# Designing a nanobody against a RatA family toxin

A cysteine on a strand, with threonine on one side and aspartate on the other, marks this site on a bacterial RatA family toxin from a type II toxin-antitoxin system. All structures and binding effects here are computed predictions, not measurements.

Target: MPVKKITKIFNYSKKDLIELVLKIDDYKIFLPWCINSKILTCDKNKEDLKITADLEIGFKSFREVYTSKVFYDNKNSKIEVTSVSGNIKKLLNIWEFESIDKKSCNVNFFIDIELKNPIINIIFSKFFNYGFEKILNSFEQRARETIKY

Starting nanobody: QVQLQESGGGLVQAGGSLRLSCAASGRTFSSIGMGWFRQAPGKEREFVAAVFADGSITYYADSVKGRFTISRDNAKNTVFLQMNSLKPEDTAVYYCAGSSKNRISRYSEDYAYWGKGTQVTVSS

Predicted starting complex, target first:
């Protein structure tokens, strides 16, 4: 599957957007295809976070539960996401946050994902180009609903 | 080493409130994650809530989210559980738990220190 890179300006502070992305328990409320989401463990070292979470995704007749490992690098304003699920061959998702001013932030989104099932990979690749843009738009809508200035 | 003692349990009518306290002894209280678990008769111990050492992040079981609030006062070496809108299903022995580091977890095996528990009974 091809690598996807998206750059998007959000009219919210870097701090508020990072907190929004790290609220994985809330993903089931607003993300497309997210059936369930649950934080399992969270370790804090200084301002860095290591999170383990279970995610259940579904699309039409397909359902997958996978465990996500999330590392928040406070110094670099970066969130790295990997998977330890048996059905995902490779997952690397990177979020980078760059303040423009106090209430706006440039977000760089990178995703490299490969599933073990070749039939599911073919189906998934047909929606790949639009699926992750829809996910980012859903984060923006969630921000509009929950972050108030 | 940390020793934990819960208090504040009791009998309350459904819809009522209780506040649990957990007094801690030991030098490491302010550097470790803290949590609350509960166990109803005949059931496994289940996660209720957890809070980081500095109080900055809290996490709740879905069954109590919006009704219970965990907090801590590091100056007094105390962690609290404010329980509002209590239901008969909340009836259990409530245990305070401490991690060996600044970690919060849904898993009871990740916690090194445990109190003896306090009974909460919610009548209909």
């Amino acid at each position: 599957m091809p690598v996807k890179k998206i750059t998007k300006i959000f009219n919210y502070s870097k701090k508020d957007l990072i907190e929004l992305v790290l609220k994985i328990d809330d993903y089931k409320i607003f993300l497309p295809w997210c059936i369930n989401s649950k934080i399992l463990t969270c370790d804090k070292n200084k301002e860095d976070l290591k999170i383990t979470a279970d995610l259940e995704i579904g699309f039409k007749s397909f359902r997958e539960v996978y465990t996500s490992k999330v590392f928040y690098d406070n110094k670099n304003s970066k969130i790295e996401v990997t998977s330890v699920s048996g059905n995902i061959k490779k997952l690397l998702n990177i979020w980078e946050f760059e303040s423009i001013d106090k209430k706006s932030c440039n977000v760089n989104f990178f995703i490299d994902i490969e599933l073990k099932n070749p039939i599911i990979n073919i189906i998934f690749s047909k929606f790949f180009n639009y699926g992750f843009e829809k996910i980012l738009n859903s984060f923006e809508q969630r921000a509009r609903e929950t972050i108030k200035y | 080493q940390v020793q934990l003692q819960e208090s504040g349990g009791g009998l309350v009518q459904a819809g009522g409130s209780l506040r649990l306290s957990c007094a801690a002894s030991g030098r490491t209280f302010s550097s470790i994650g803290m949590g609350w678990f509960r166990q109803a008769p005949g059931k496994e111990r289940e996660f209720v809530a957890a809070v980081f050492a500095d109080g900055s992040i809290t996490y709740y079981a879905d069954s109590v989210k919006g009704r219970f609030t965990i907090s801590r006062d590091n100056a007094k070496n105390t962690v609290f559980l404010q329980m509002n809108s209590l239901k008969p299903e909340d009836t259990a022995v409530y245990y305070c738990a401490g991690s060996s580091k600044n970690r919060i977890s849904r898993y009871s095996e990740d916690y090194a220190y445990w109190g003896k528990g306090t009974q909460v009974t919610v009548s209909s």

Numbering is sequential along each chain, rather than following an antibody scheme. Replacements are always in the nanobody, and each mutant is compared with the best design so far, called the reference.

Initially, the nanobody's CDR3 loop follows the target strand containing Cys42: binder residues Asn102, Ile104 and Arg106 form backbone hydrogen bonds with target Lys44, Cys42 and Leu40, respectively. The CDR2 loop packs alongside.

## Mutant 1

Problem: What does Y59F+S105E+D110Y, spanning CDR2 and CDR3, do?

Solution: Predicted binding is far weaker, with no reliable placement of the nanobody. In the reference, Tyr59 rests on target Ile39, while Ser105 and Asp110 only graze the strand. Larger side chains at those two positions may crowd the loop, but the cause is unresolved.

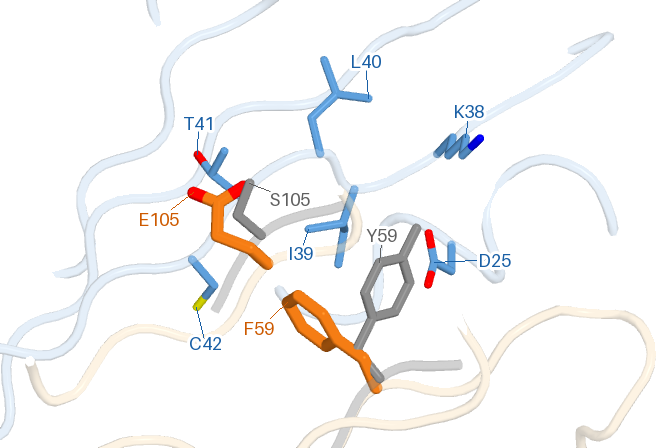
Y59F and S105E near target Ile39, Leu40 and Thr41, with old side chains gray, new ones orange and target residues blue. The close-ups each come from a single predicted structure, whose polar contacts are dashed; the text follows the consensus of the predictions, so the two can differ.

## Mutant 2

Problem: How does shrinking four side chains with F52L+I57S+Y59S+R103G affect binding?

Solution: It is predicted to be much weaker, and the binding arrangement becomes uncertain. The original CDR2 residues cover target Ile39, Cys42 and Leu49, and Arg103 forms a salt bridge with target Asp43. Smaller residues probably sacrifice packing, and glycine cannot supply the charge.

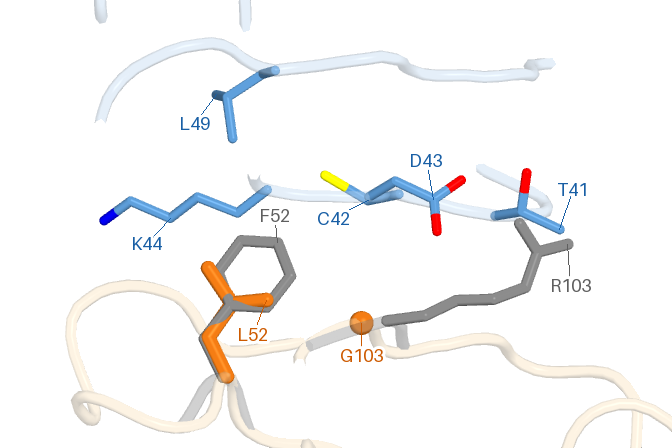
F52L and R103G, overlaid on the earlier pose, near target Cys42, Asp43 and Lys44.

## Mutant 3

Problem: What follows from the two aliphatic CDR3 replacements S105L+Y107V?

Solution: Much weaker binding is predicted, without a trustworthy complex. Tyr107 lies against target Leu40 and Thr41, which Ser105 merely brushes. Valine may be too short to replace the ring, or leucine too bulky for the serine's place.

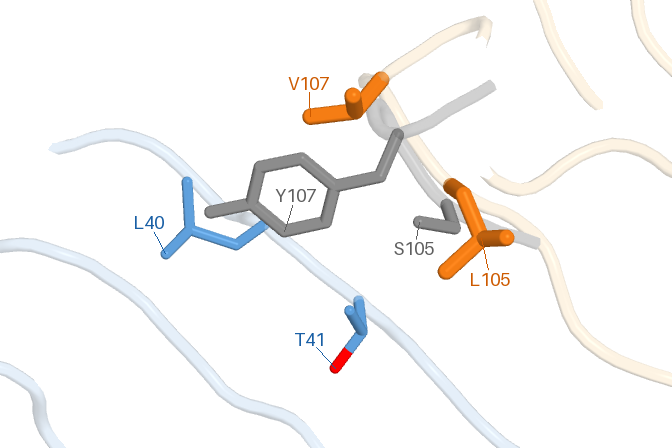
S105L and Y107V beside target Leu40 and Thr41.

## Mutant 4

Problem: I104L+R106K keeps each CDR3 residue in its chemical class. What happens?

Solution: Predicted binding weakens. Both backbone hydrogen bonds survive, but Leu104 lacks isoleucine's packing on target Cys42, and Lys106 lacks arginine's on target Leu40. Side-chain shape seems to matter beyond hydrophobicity or charge.

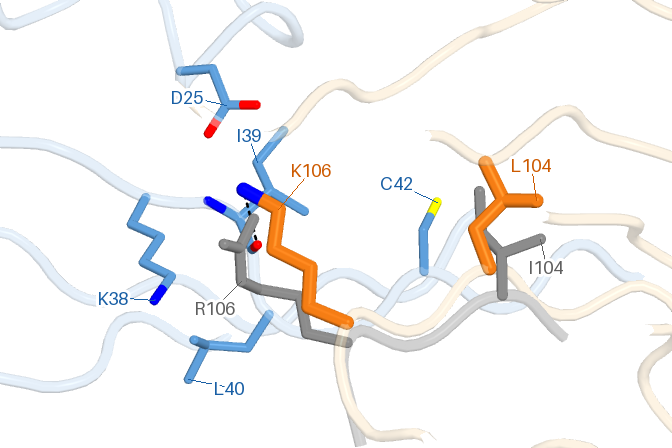
R106K and I104L near target Lys38, Leu40 and Cys42.

## Mutant 5

Problem: How does S31T+S56R+N102D+E109G, touching all three CDRs, fare?

Solution: Predicted binding is stronger, and this mutant becomes the reference. Position 56 trades a hydrogen bond to target Lys44 for a salt bridge with the helix residue Glu19, despite nearby target Lys15. Asp102 keeps asparagine's contacts and brings negative charge near Lys44. Either could help. Positions 31 and 109 make no lasting contact, and Ile57 leaves target Leu49.

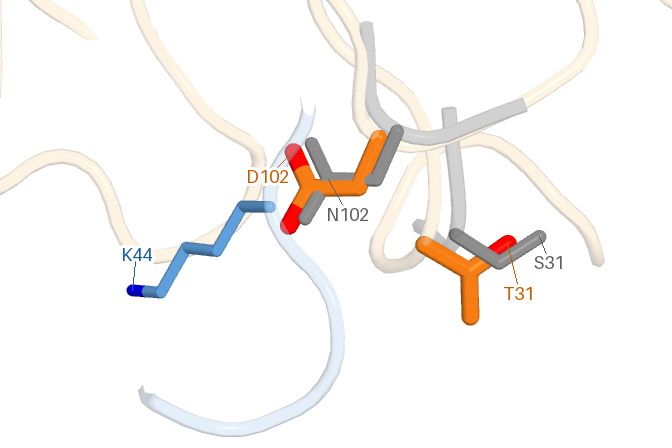
N102D and S31T, with target Lys44.

## Mutant 6

Problem: What is the effect of F52M+G55I in CDR2 with Y107F in CDR3, written together as F52M+G55I+Y107F?

Solution: The three strengthen predicted binding and are carried forward. Flexible Met52 keeps the ring's contacts with target Cys42 and Lys44, adds Asp43 and gives up Leu49, which binder Ile57 regains. Phe107 packs as tyrosine does, and Ile55 has no steady partner. These small shifts single out no replacement.

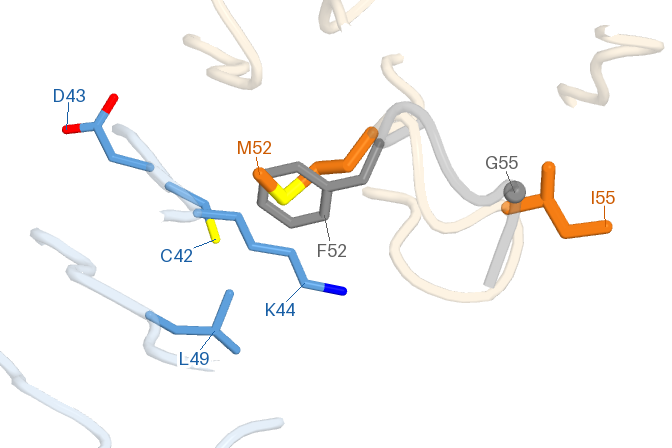
F52M and G55I near target Cys42, Asp43, Lys44 and Leu49.

## Mutant 7

Problem: What does reversing two charges with R56D+R106D do?

Solution: Predicted binding becomes far weaker. Asp56 exchanges the salt bridge to target Glu19 for one to Lys23. Position 106 loses much more. Arginine there now bridges to target Asp25, packs on Lys38 and Leu40, and hydrogen-bonds to the Ile39 and Leu40 backbone, whereas aspartate only skims Leu40. That loss is the likelier cause.

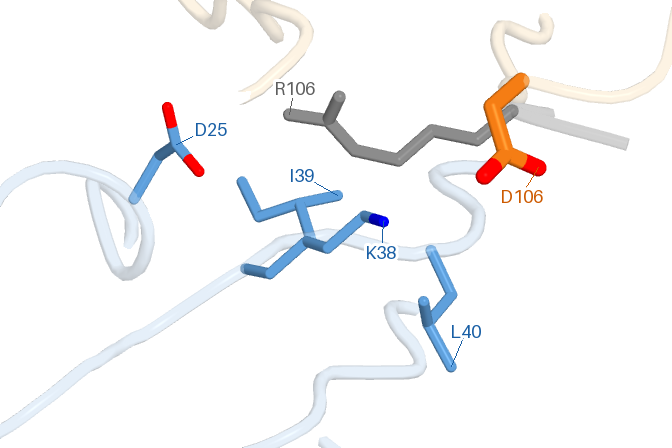
R106D near target Asp25, Lys38, Ile39 and Leu40.

## Mutant 8

Problem: How do the polar replacements I57N+D102E+S105N+D110S perform?

Solution: They give much weaker predicted binding and no dependable pose. Asparagine is a poor substitute for Ile57 against hydrophobic target Leu49. Still, with Asp102 beside target Lys44 and two residues at the strand's fringe also changing, no one replacement can be blamed.

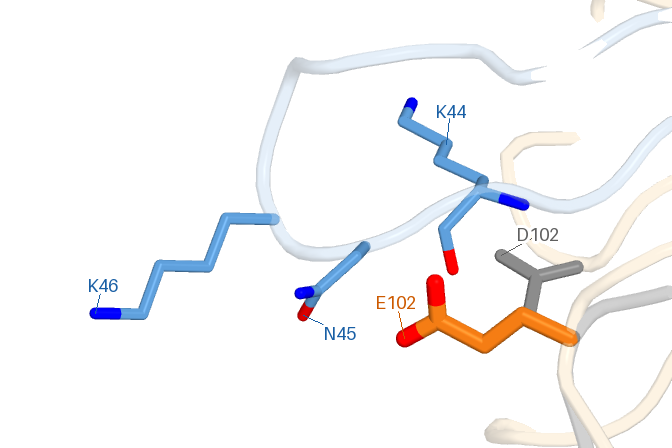
D102E, overlaid on the earlier pose, near target Lys44, Asn45 and Lys46.

## Mutant 9

Problem: What comes of R103S+R106K+F107W, all in CDR3?

Solution: Binding is computed to be far weaker, and the complex is poorly defined. Serine cannot reproduce Arg103's salt bridge with target Asp43, lysine offers fewer hydrogen-bond donors than Arg106, and tryptophan may fit badly over target Leu40 and Thr41.

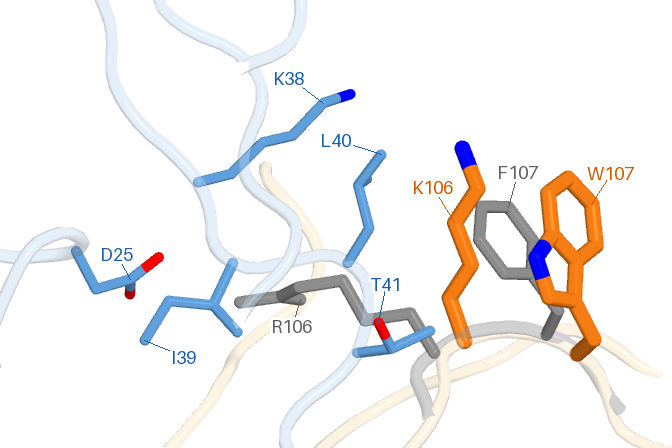
R106K and F107W near target Asp25, Leu40 and Thr41.

## Mutant 10

Problem: Does a more hydrophobic CDR3, D102L+R103V+S105L, suit the site?

Solution: Predicted binding is again much weaker, with no convincing placement. The reference sets Asp102 by target Lys44 and Arg103 by target Asp43. Removing both complementary charges plausibly hurts, as may enlarging Ser105.

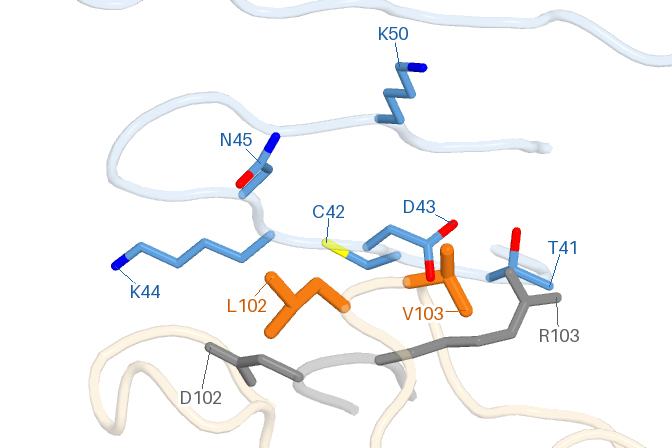
R103V and D102L, overlaid on the earlier pose, near target Asp43 and Lys44.

## Mutant 11

Problem: What results from R56K+I57L+Y59R+R103Q, mostly in CDR2?

Solution: The prediction is far weaker binding and an uncertain arrangement. Arginine puts a charge where Tyr59 covers nonpolar target Ile39 and Cys42, while glutamine cannot form Arg103's salt bridge. The milder replacements at 56 and 57, near target Glu19 and Leu49, cannot be judged separately.

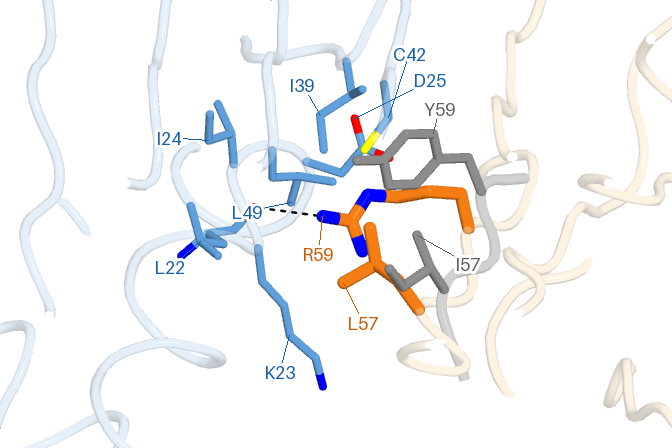
Y59R and I57L near target Ile39, Cys42 and Leu49.

## Mutant 12

Problem: T31S+M52I+R56S+F107Y restores three starting residues and branches position 52. What changes?

Solution: Predicted binding is about the same, so the reference stands. Ile52 packs only against target Lys44, Ser56 lacks the bridge to target Glu19, and Tyr107 keeps the ring's contacts. That bridge therefore looks dispensable, although opposing effects could cancel.

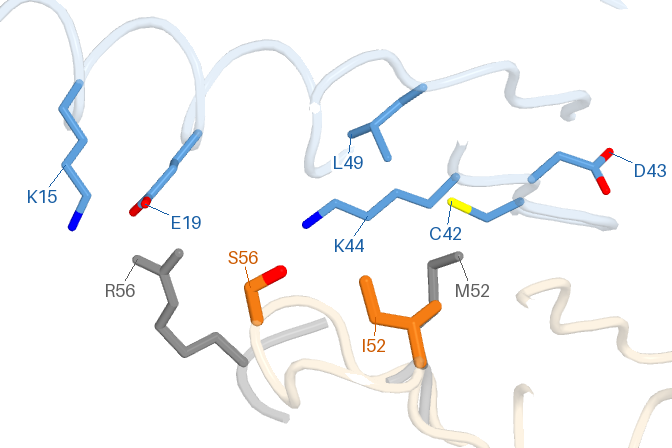
M52I and R56S near target Glu19, Cys42 and Lys44.

## Mutant 13

Problem: How does CDR3 respond to R106H+D110S?

Solution: Predicted binding weakens sharply. Of arginine's contacts, His106 retains only the backbone hydrogen bond to target Leu40, and Ser110 loses a faint touch on target Thr41. Backbone pairing alone seems insufficient at 106, though the second replacement may contribute.

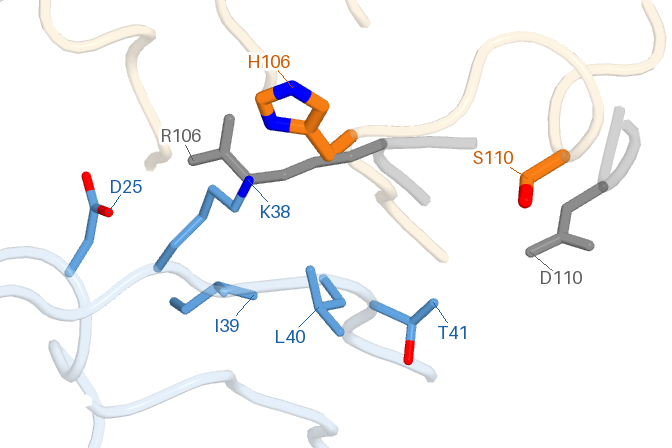
R106H and D110S near target Asp25, Leu40 and Thr41.

## Mutant 14

Problem: What happens when Y59A+D102E shortens a CDR2 side chain and lengthens one in CDR3?

Solution: Stronger binding is predicted, making this the new reference. Glu102, one carbon longer than aspartate, adds a salt bridge with target Lys44, so D102E alone is unlikely to explain mutant 8. Ala59 gives up tyrosine's packing, but Ile57 shifts from target Leu49 onto Cys42. Framework residues also engage: the Tyr60 backbone hydrogen-bonds to target Asp25, and Asp62 bonds to target Asn36. Removing the ring may let them approach.

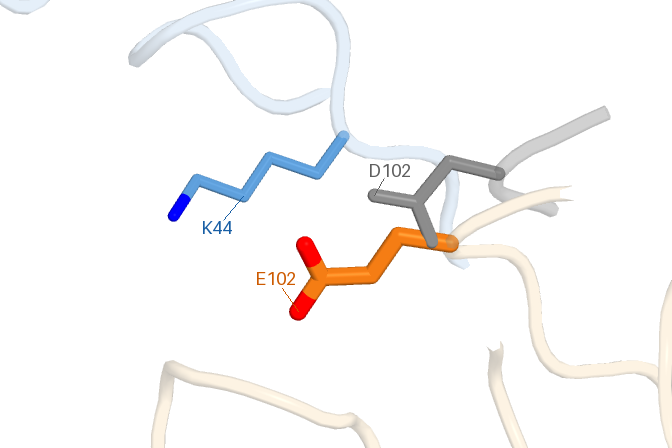
D102E beside target Lys44.

## Mutant 15

Problem: What does M52L+A59Y do in CDR2?

Solution: This pair makes predicted binding weaker. Leu52 packs on target Lys44 instead of Cys42. Tyr59 again covers target Ile39 and Cys42, but both new framework hydrogen bonds vanish, supporting the idea that its ring holds the framework away.

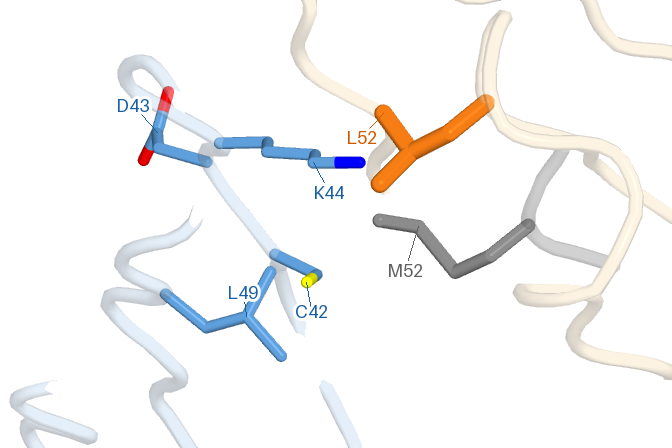
M52L near target Cys42 and Lys44.

## Mutant 16

Problem: What follows when I55V+R56P+R106N removes two arginines and trims an isoleucine?

Solution: Predicted binding is essentially unchanged, and the reference stays. Val55 keeps the contact Ile55 now makes with target Leu49. Pro56 packs on target Glu19 and Lys23, removing a like-charge encounter with the latter. Asn106 preserves the hydrogen bonds to target Ile39 and Leu40 and the packing on Leu40, suggesting these matter more than positive charge. Binder Asp62 gains a salt bridge with target Lys38, perhaps offsetting the one Glu102 loses.

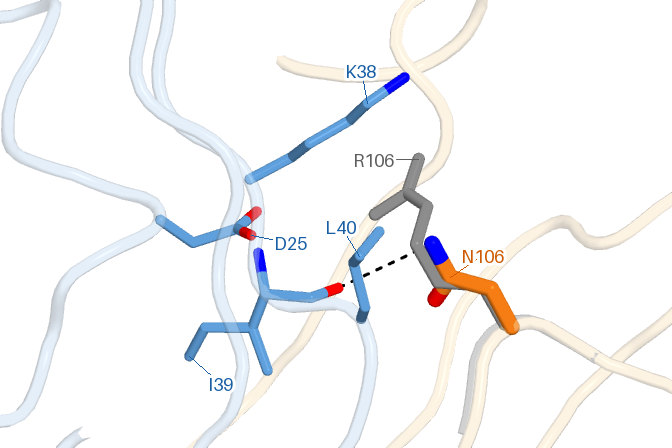
R106N near target Lys38, Ile39 and Leu40.

## Mutant 17

Problem: How does M52S+E102D+G109S, in CDR2 and CDR3, compare?

Solution: Its predicted binding is weaker. Ser52 loses methionine's contact with target Cys42, and Asp102 keeps its backbone bond to target Lys44 but not the salt bridge. Position 109 still has no steady partner. A new bridge from binder Lys101 to target Asp43 apparently fails to compensate.

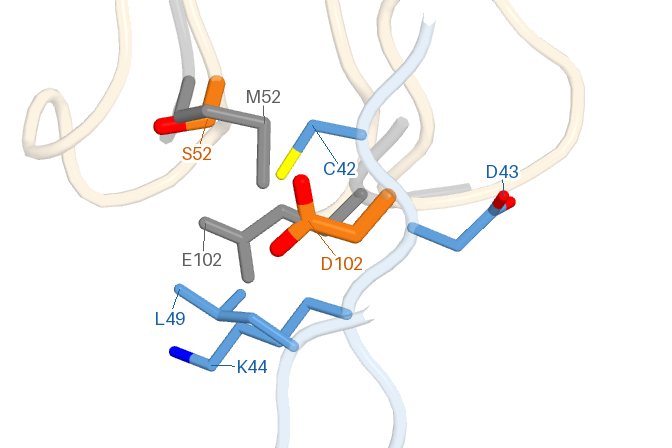
E102D and M52S near target Cys42 and Lys44.

## Mutant 18

Problem: What is the effect of T31D+M52S+A59Y+E102D, across all three CDRs?

Solution: Much weaker binding is predicted. The losses at 52 and 102 recur, and with Tyr59 back, the framework hydrogen bonds to target Asp25 and Asn36 disappear too. These costs plausibly add up, while Asp31 makes no stable contact.

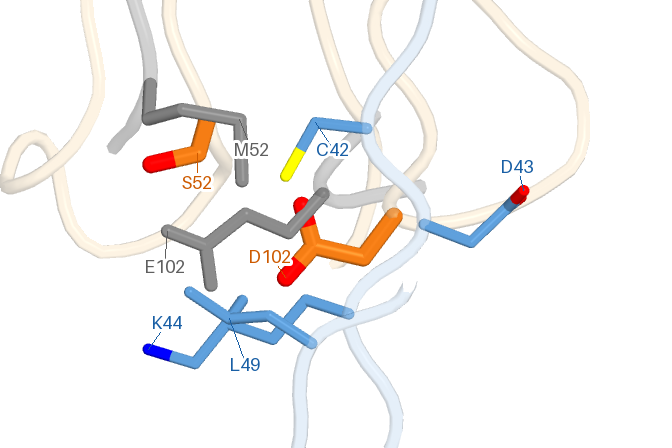
E102D and M52S beside target Cys42, Asp43 and Lys44.

## The resulting design

Mutant 14 is the best overall, with a confidently modelled interface and far stronger predicted binding than the start. It carries S31T+F52M+G55I+S56R+Y59A+N102E+Y107F+E109G.

Final nanobody: QVQLQESGGGLVQAGGSLRLSCAASGRTFSTIGMGWFRQAPGKEREFVAAVMADIRITAYADSVKGRFTISRDNAKNTVFLQMNSLKPEDTAVYYCAGSSKERISRFSGDYAYWGKGTQVTVSS

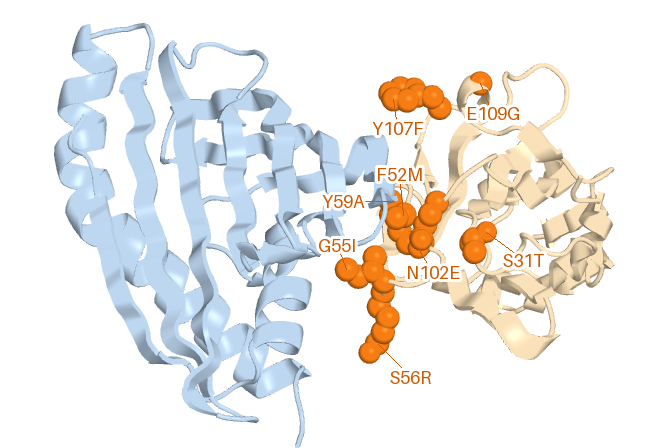
The final complex, with the target pale blue, the binder pale orange and side chains that differ from the start as orange spheres.

## What this target wants

The predictions favor a CDR3 whose backbone pairs with target Leu40, Cys42 and Lys44. Along it, they favor glutamate at binder position 102 for Lys44, arginine at 103 for Asp43, isoleucine at 104 for Cys42, and phenylalanine or tyrosine at 107 over Thr41. Position 106 appears to need both packing and hydrogen bonding, which arginine supplies and asparagine can largely preserve.

In CDR2, they favor hydrophobic Met52 and Ile57 against target Cys42, an aliphatic residue at 55 against Leu49, and Asp54 opposite Lys44. Position 56 tolerates variety. A small residue at 59 accompanies framework bonds from Tyr60 and Asp62 to target Asp25 and Asn36, while binder Lys65 also bridges to Asp25.

Avoid removing Arg103, enlarging Ser105, or placing serine at 52 or aspartate, histidine or lysine at 106. Each accompanies weaker predicted binding, though always alongside other replacements, so the individual costs remain inferences.